# Antibody Fv design against a DUF5615 domain-containing protein

The target is a DUF5615 domain-containing protein from Planctomycetota.

Target sequence: MLDSPDLESLFVRLYLDRHIMTRLEVDLRGRGFDVLRTEEAGNDTAPDEEQLAFSTAANRAILTFNTRDFATLHEQWLAASRPHAGVIVSRQLSSREYGTLLHRMLRLLNHFSADDMANNLVHLEQFK

Starting Fv, numbered sequentially along each chain: VH: QVQLQQPGAELVQPGTSVRLSCKASGYTFTDFAIHWVKQRPGQGLEWIGEIIPRDGITNYNEKFKTKATLTVDKSSSTAYMQLSSLTSEDSAVYYCTRVGGGGVAFAYWGQGTLVTVSA VL: DIQMTQSPASLSASVGETVTITCRASGNIDKTVAWYQQKQGKSPQLLVYNANKLADGVPSRFSGSESGTQYSLKINSLQPEDFGSYYCQHYDILPYTFGSGTKLELK

Folding the sequences together gives this model.
């Protein structure tokens, strides 16, 4: 029975970048995952480095289709010894590919703990 | 405390429809899917489908896609499953259930409704 | 669809014995496996999730494990309240599926 706050370090908590399909937030929340969208946080126009700073302060891994910019930020933050709560990148997926997006996210969420995600960049394509 | 409340039994005639209810309490109803599971006497468990109350989005096991229709009433925190064109194969206990936080397994179960389809 | 092949179908054991029930998944489900106990006339109750994590309040004599696509539930030192039916389940991709069940009976 896993609704308690003492489970936060066991499960990845998510922050969904803009352009991530809103259906993903609904489906993941319906499965009991803790998910926040940029629009809910009032951050949907903030630049990528502020997005990473926000997700990190909120102890959430960020999911983004902007692989290049977030890979650059990840490397820059590591080089500066600046921690983050995790970065999940994927190529842009169309609405027709939604089932693939959901499946990969569920596999990732069941594979990684919040501690596993900290300071790591993970390519969603690793999951079938 | 999370609770899923179901009526104990329904006696129905073949060829008719029945609507089963599952009243949720102890959590924010719109935050979790309600899943439905069938168990025929002496047989195992079958996942029927799920409904996500916030948007009414459903996902069905293909086996049940034309048999079952899932709906919710957000104002009463109640999920419903309608079973259509009942046959003796539909005689079973039907559970509603919810996952635990973090998407784990079915942590919370209703007590089940025994549906008996009599000739 | 992923199939869960559960064995044995029934098992007789005495109080104090150790038993193991297995399920094999037909594909990679990455530890998204649960085990349920069901007593006669009652709802299933979650015992184990994510292959080897005990649900709250479950005695430590229960344990889950994995080897490849095979998953096991072990019950050490059976108690009288442990007799009943046990089901495995995956929750990786839709549809979710259950094993066919194991009836654990007092010898």
């Amino acid at each position: 029975m896993l609704d308690s706050p003492d489970l936060e370090s066991l499960f990845v908590r998510l922050y969904l970048d803009r352009h991530i399909m809103t259906r993903l937030e609904v489906d993941l929340r319906g499965r009991g995952f803790d998910v926040l969208r940029t629009e809910e946080a009032g951050n949907d126009t903030a630049p990528d480095e502020e997005q990473l700073a926000f997700s990190t302060a909120a102890n959430r891994a960020i999911l983004t289709f902007n692989t290049r910019d977030f890979a650059t930020l990840h490397e820059q933050w590591l080089a500066a010894s600046r921690p983050h709560a995790g970065v999940i990148v994927s190529r842009q997926l169309s609405s027709r590919e939604y089932g693939t997006l959901l499946h990969r996210m569920l596999r990732l969420l069941n594979h990684f703990s919040a501690d596993d995600m900290a300071n790591n960049l993970v390519h969603l394509e690793q999951f079938k | 405390q999370v609770q899923l409340q179901q009526p104990g039994a329904e006696l129905v005639q073949p060829g008719t429809s029945v609507r089963l209810s599952c009243k949720a309490s102890g959590y924010t109803f719109t935050d979790f899917a309600i899943h439905w599971v069938k168990q025929r006497p002496g047989q195992g468990l079958e996942w029927i489908g799920e409904i996500i109350p916030r948007d009414g989005i459903t996902n069905y096991n293909e086996k049940f896609k034309t048999k079952a229709t899932l709906t919710v009433d957000k104002s009463s925190s109640t999920a419903y499953m309608q079973l259509s064109s009942l046959t003796s194969e539909d005689s079973a206990v039907y559970y509603c259930t919810r996952v635990g936080g973090g998407g784990v397994a079915f942590a919370y179960w209703g007590q089940g409704t025994l549906v008996t389809v009599s000739a | 669809d992923i199939q869960m092949t559960q064995s044995p179908a029934s098992l007789s054991a005495s109080v104090g014995e150790t038993v193991t029930i297995t399920c094999r998944a037909s594909g990679n489900i990455d530890k998204t496996v649960a085990w349920y106990q069901q007593k006669q006339g009652k709802s299933p109750q979650l015992l184990v999730y994510n292959a080897n994590k005990l649900a709250d309040g479950v005695p430590s004599r229960f344990s889950g494990s994995e080897s490849g696509t095979q998953y096991s539930l072990k019950i050490n030192s059976l108690q009288p309240e442990d007799f009943g039916s046990y089901y495995c389940q995956h929750y990786d991709i839709l549809p979710y599926t259950f094993g066919s069940g194991t009836k654990l009976e007092l010898k």

All structures and binding changes described here are computational predictions, not laboratory measurements.

## Salt bridges to the target's arginines

The first mutant changes heavy-chain glutamate 50 to glutamine and heavy-chain glycine 101 to alanine. Predicted affinity falls, so the starting design remains the parent sequence, the best so far. In the parent, Glu50 forms a salt bridge with target Arg31, and Gly101 makes a backbone hydrogen bond to target Asp3. The mutant cannot be placed reliably on the target, and neither mutation can be blamed alone.

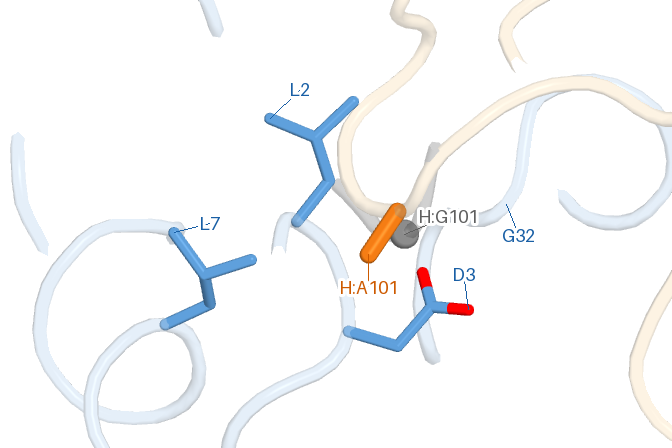
Heavy-chain glycine 101 to alanine, with the old residue in gray, the new in orange, and target Leu2, Asp3, Leu7 and Gly32 in blue. These views use one predicted model apiece and draw its polar contacts as dashes; the text counts only contacts that most of the models share.

Changing light-chain aspartate 92 to tyrosine weakens the modelled interaction. Asp92, in CDR-L3, lies against target Arg107 and pairs with its charge. A neutral ring cannot supply that salt bridge, a likely reason for the decline, although the mutant's binding geometry is uncertain.

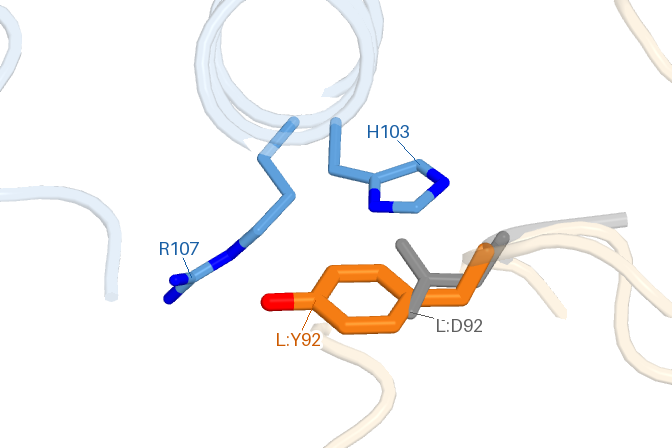
Light-chain aspartate 92 to tyrosine, with target His103 and Arg107.

## CDR-H2 and the helix around target Val26

With heavy-chain isoleucine 52 to glycine, predicted affinity drops. Ile52 rests on target Val26 and Asp27. No dependable structure emerges for the mutant, but removing the side chain probably costs this packing and loosens the loop.

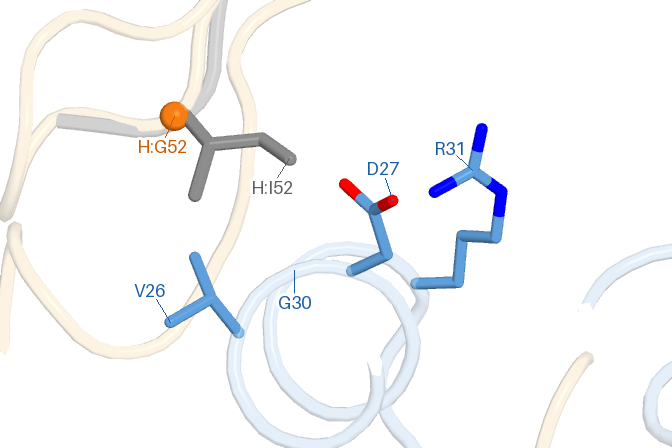
Heavy-chain isoleucine 52 to glycine, overlaid on the parent's pose, with target Val26, Asp27, Gly30 and Arg31.

Heavy-chain aspartate 55 to proline, together with light-chain leucine 94 to tyrosine, gives a weaker modelled interaction. In the parent sequence, Asp55 contacts target Val26, while Leu94 only grazes target Arg31. Proline may distort CDR-H2, or tyrosine may crowd the arginine, but the predicted complex is too uncertain to tell.

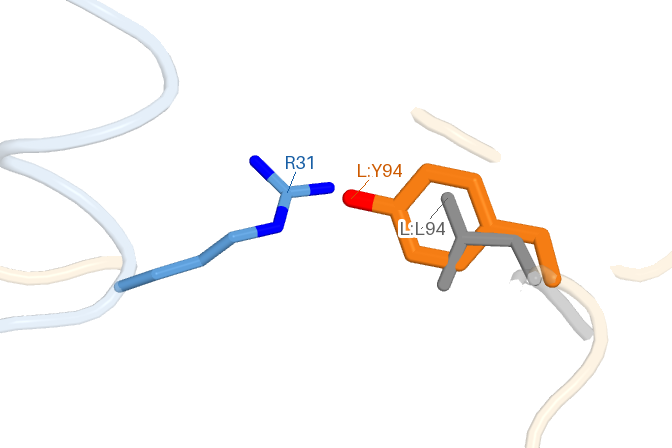
Light-chain leucine 94 to tyrosine, overlaid on the parent's pose, with target Arg31.

## The loops around target Gly30, Arg31 and Gly32

The next mutant combines heavy-chain aspartate 31 to tyrosine with heavy-chain glycine 101 to asparagine. Predicted affinity rises sharply, and this becomes the parent sequence. Where Asp31 in CDR-H1 only brushed target Arg29 and Gly30, Tyr31 forms a backbone-to-backbone hydrogen bond with Gly30. Asn101 gives up the bond to target Asp3 for faint contact with Leu2, Phe11 and Gly32.

Elsewhere, heavy-chain Ala33 stops packing against target Gly30, and heavy-chain Arg98 loses its salt bridge to target Asp3. Better seating of CDR-H1 may outweigh these losses, but the credit belongs to the pair of mutations.

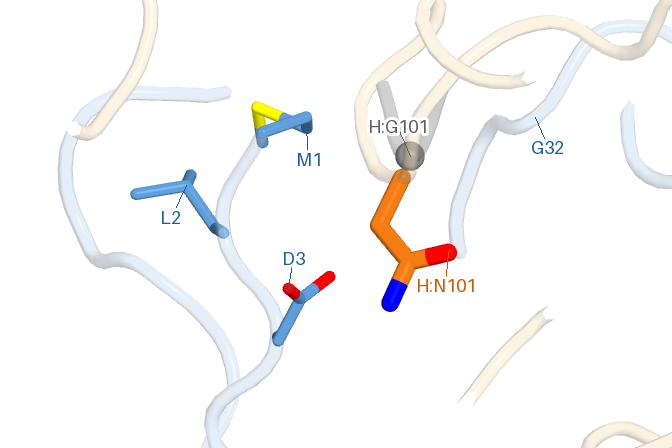
Heavy-chain glycine 101 to asparagine, with target Met1, Leu2, Asp3 and Gly32.

Pairing heavy-chain glycine 102 to tyrosine with light-chain aspartate 56 to methionine makes the modelled interaction much weaker. In the parent, Gly102 bonds backbone to backbone with target Gly32, and Asp56 sits against target Met1 and Leu2. A large ring might obstruct the close approach of CDR-H3, but with two mutations and no trustworthy pose, the cause stays open.

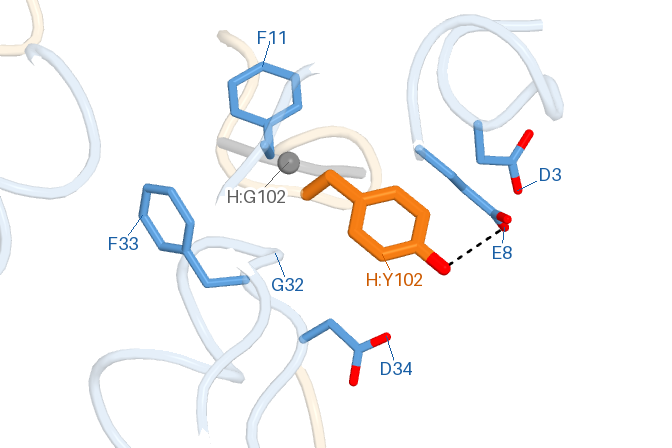
Heavy-chain glycine 102 to tyrosine, with target Asp3, Glu8, Phe11, Gly32, Phe33 and Asp34.

Heavy-chain glutamate 50 to glutamine, now made alone, lowers predicted affinity. Glutamine has a similar shape but no charge, and the salt bridge to target Arg31 gives way to no lasting contact. The Fv shifts: heavy-chain Phe32, Ala33 and Ile52 gain packing, while heavy-chain Tyr31 loses its bond to target Gly30 and heavy-chain Arg54 its salt bridge to target Glu25. The charge at position 50 therefore seems to help orient the Fv.

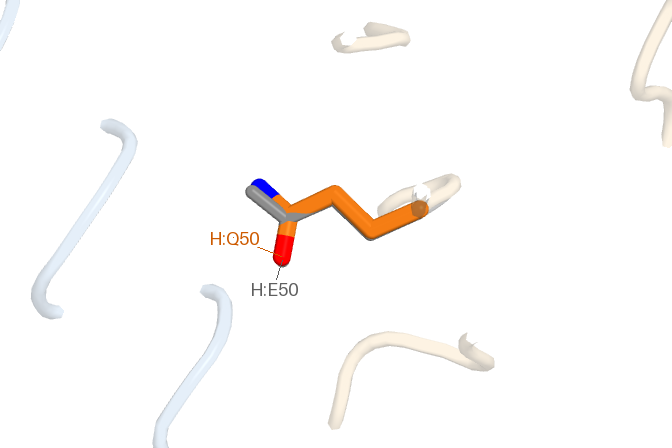
Heavy-chain glutamate 50 to glutamine, with the parent overlaid on the new pose and no target residue near enough to draw.

A mutant carrying heavy-chain glycine 100 to tyrosine and light-chain threonine 32 to serine shows a steep fall in predicted affinity. Gly100 hardly met target Gly32, whereas Tyr100 lies against target Leu2. Ser32 loses the packing that threonine made with target Asn110. The Fv moves, again adding packing through heavy-chain Phe32, Ala33 and Ile52, but losing the backbone bonds from heavy-chain Tyr31 and Gly102 and the contact of heavy-chain Val104 with target Phe11. The new packing apparently does not compensate.

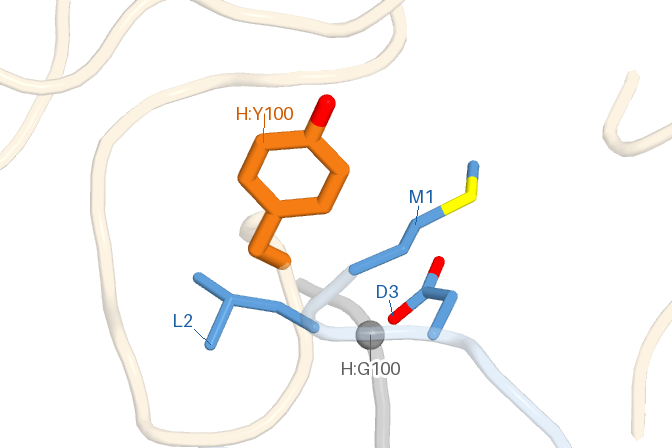
Heavy-chain glycine 100 to tyrosine, with target Met1, Leu2 and Asp3.

## Light-chain contacts with target Asn110 and Arg31

Mutating light-chain asparagine 50 to leucine strengthens the modelled interaction, and the mutation joins the parent sequence. Asn50, in CDR-L2, scarcely reached target Asn110, while Leu50 packs against it. A nonpolar side chain of similar size probably fits this spot more snugly and is cheaper to remove from water. The gain comes despite light-chain Asp56 losing its packing with target Leu2.

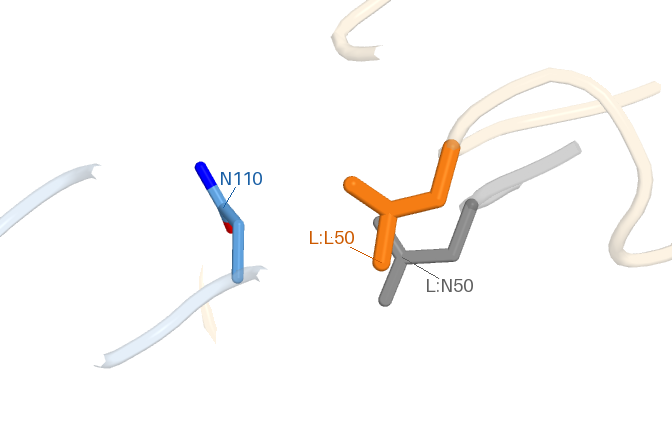
Light-chain asparagine 50 to leucine, with target Asn110.

Light-chain leucine 94 to proline plus light-chain tyrosine 96 to tryptophan leaves predicted affinity about level, and neither is kept. Pro94 skims target Arg31 just as leucine did. The larger Trp96 turns a marginal contact with that arginine into real packing, but the pair brings no net benefit.

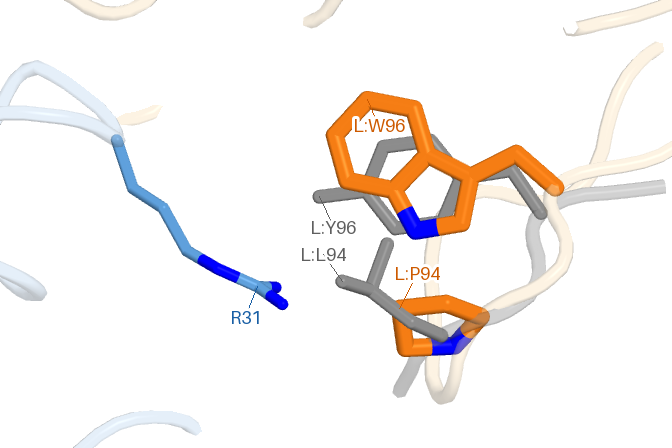
Light-chain tyrosine 96 to tryptophan and leucine 94 to proline, with target Arg31.

## CDR-H1 and the helix from target Arg23 to Arg31

Reverting heavy-chain tyrosine 31 to aspartate while changing light-chain leucine 94 to aspartate greatly weakens the modelled interaction. In the current parent, Tyr31 leans on target Arg29 as well as bonding to Gly30; Asp31 only brushes both. Asp94 loses leucine's slight touch on target Arg31, and heavy-chain Arg54 loses its salt bridge to target Glu25. This supports a role for position 31 without isolating it. Nearby arginines evidently do not guarantee an aspartate a partner.

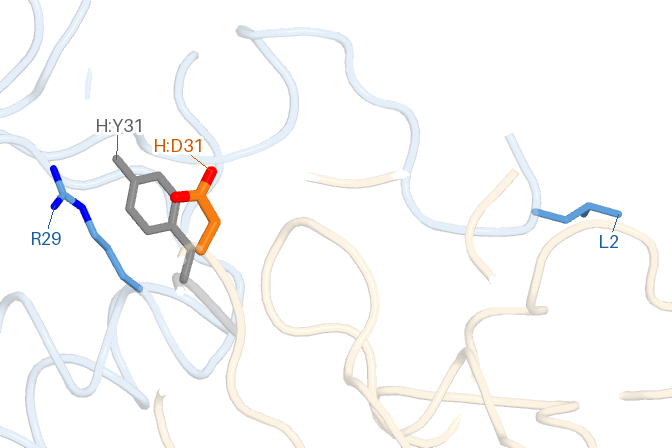
Heavy-chain tyrosine 31 to aspartate, with target Leu2 and Arg29.

With heavy-chain alanine 33 to tyrosine, predicted affinity rises, giving a new parent sequence. Tyr33 keeps alanine's backbone bond to target Gly30, adds packing against Gly30 and Arg31, and hydrogen bonds to Arg23 and Asp27. Tyrosine seems suited to this charged helix because its ring covers the surface while its hydroxyl can both donate and accept hydrogen bonds. Heavy-chain Val104 loses its packing with target Phe11, apparently an affordable cost.

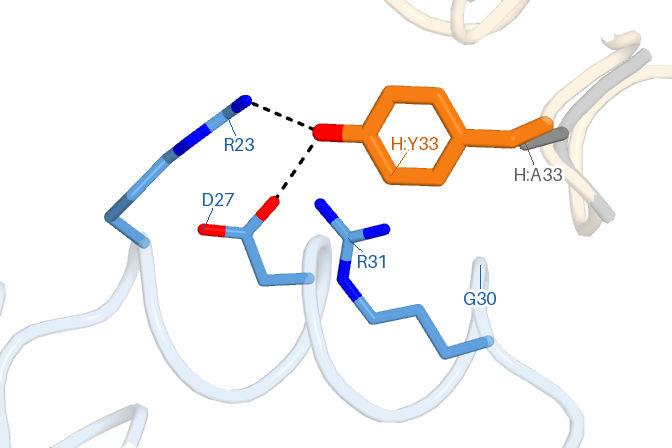
Heavy-chain alanine 33 to tyrosine, with target Arg23, Asp27, Gly30 and Arg31.

## The flanks at target His111, Phe11 and Arg29

Changing light-chain aspartate 30 to serine has little effect on the modelled interaction, so the parent sequence stands. Asp30, in CDR-L1, packs against target Arg107 and His111, with a salt bridge to the first and a hydrogen bond to the second. Ser30 keeps the Arg107 packing and the hydrogen bond, and adds a backbone bond to His111. That may offset the lost salt bridge and a lost bond between light-chain Asp92 and target His103.

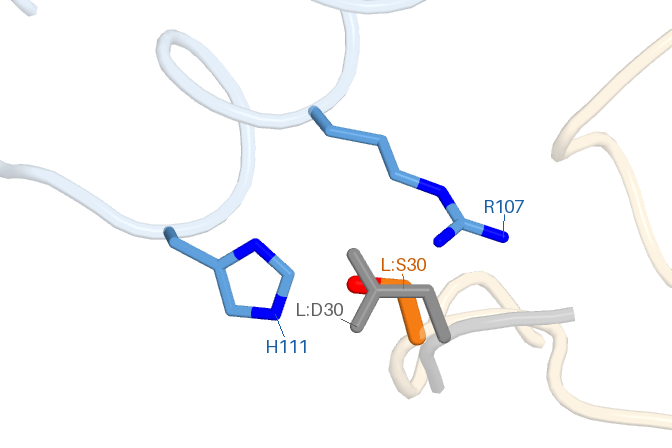
Light-chain aspartate 30 to serine, with target Arg107 and His111.

Heavy-chain glycine 102 to leucine reduces predicted affinity. Leu102 retains the backbone bond to target Gly32 and adds packing with Leu7, Glu8 and Phe11, so its own contacts do not explain the result. Farther away, light-chain Asp30 loses its salt bridge to target Arg107 and its packing with His111. The added bulk may strain CDR-H3 or disturb how the light chain sits.

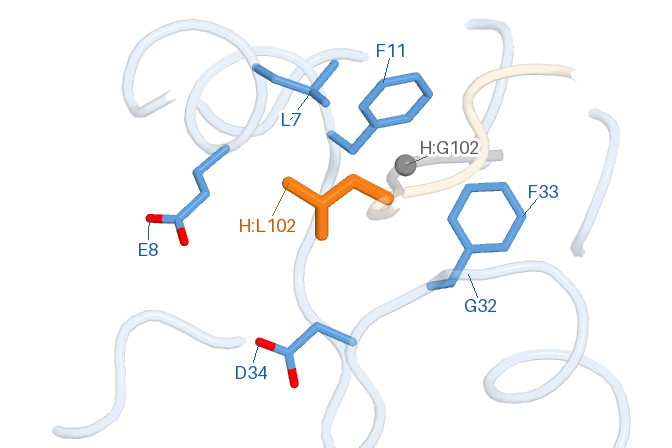
Heavy-chain glycine 102 to leucine, with target Leu7, Glu8, Phe11, Gly32, Phe33 and Asp34.

After mutation of heavy-chain tyrosine 31 to glutamine, the modelled interaction is about as strong as before, and the parent keeps tyrosine. Gln31 preserves both the packing with target Arg29 and the backbone bond to Gly30, although light-chain Asp30 loses its salt bridge to target Arg107. An aromatic ring thus appears unnecessary at position 31.

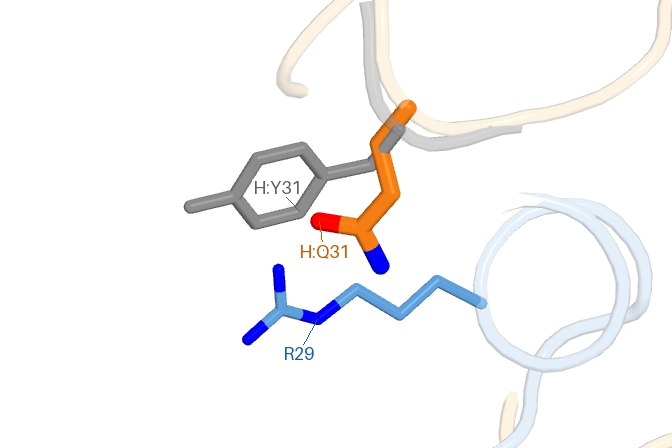
Heavy-chain tyrosine 31 to glutamine, with target Arg29.

## The whole interface

The best design carries heavy-chain aspartate 31 to tyrosine, alanine 33 to tyrosine and glycine 101 to asparagine, plus light-chain asparagine 50 to leucine. Its predicted affinity is far above the starting design's, and its interface is modelled with confidence.

Final Fv: VH: QVQLQQPGAELVQPGTSVRLSCKASGYTFTYFYIHWVKQRPGQGLEWIGEIIPRDGITNYNEKFKTKATLTVDKSSSTAYMQLSSLTSEDSAVYYCTRVGNGGVAFAYWGQGTLVTVSA VL: DIQMTQSPASLSASVGETVTITCRASGNIDKTVAWYQQKQGKSPQLLVYLANKLADGVPSRFSGSESGTQYSLKINSLQPEDFGSYYCQHYDILPYTFGSGTKLELK

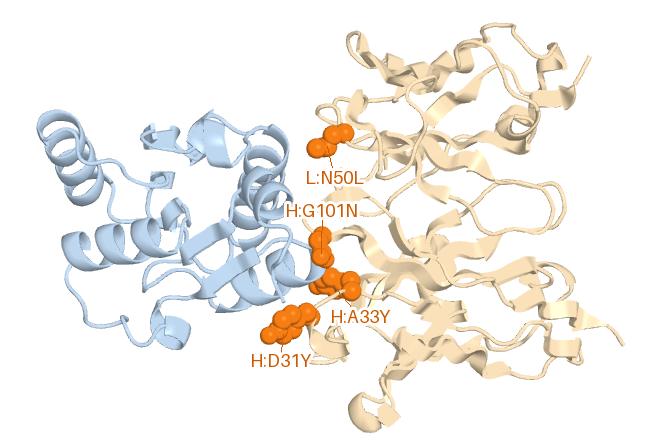
The final complex, with the target in pale blue, the Fv in pale orange and side chains that differ from the start as orange spheres.

The predictions favor a heavy chain that holds the target's backbone, at Gly30 through positions 31 and 33 and at Gly32 through position 102. On that chain they favor a sizeable neutral residue such as tyrosine or glutamine at 31, tyrosine at 33, a negative charge at 50 facing target Arg31, a hydrophobic side chain at 52 against target Val26, and glycine at 102. The separate contribution of heavy-chain Asn101 is unknown.

On the light chain, they favor aspartate at 92 to pair with target Arg107, and leucine at 50 against target Asn110. Position 30 accepts aspartate or serine, both of which hydrogen bond to target His111.

The predictions argue against removing the charge of heavy-chain Glu50 or light-chain Asp92, stripping the side chain from heavy-chain Ile52, or adding bulk at heavy-chain 102. Heavy-chain Asp31, Pro55 and Tyr100 and light-chain Ser32, Met56, Asp94 and Tyr94 also merit caution, though each was introduced only alongside another mutation. Extra packing is favored mainly where it leaves the backbone hydrogen bonds and central salt bridges undisturbed, and even then it does not assure a predicted gain.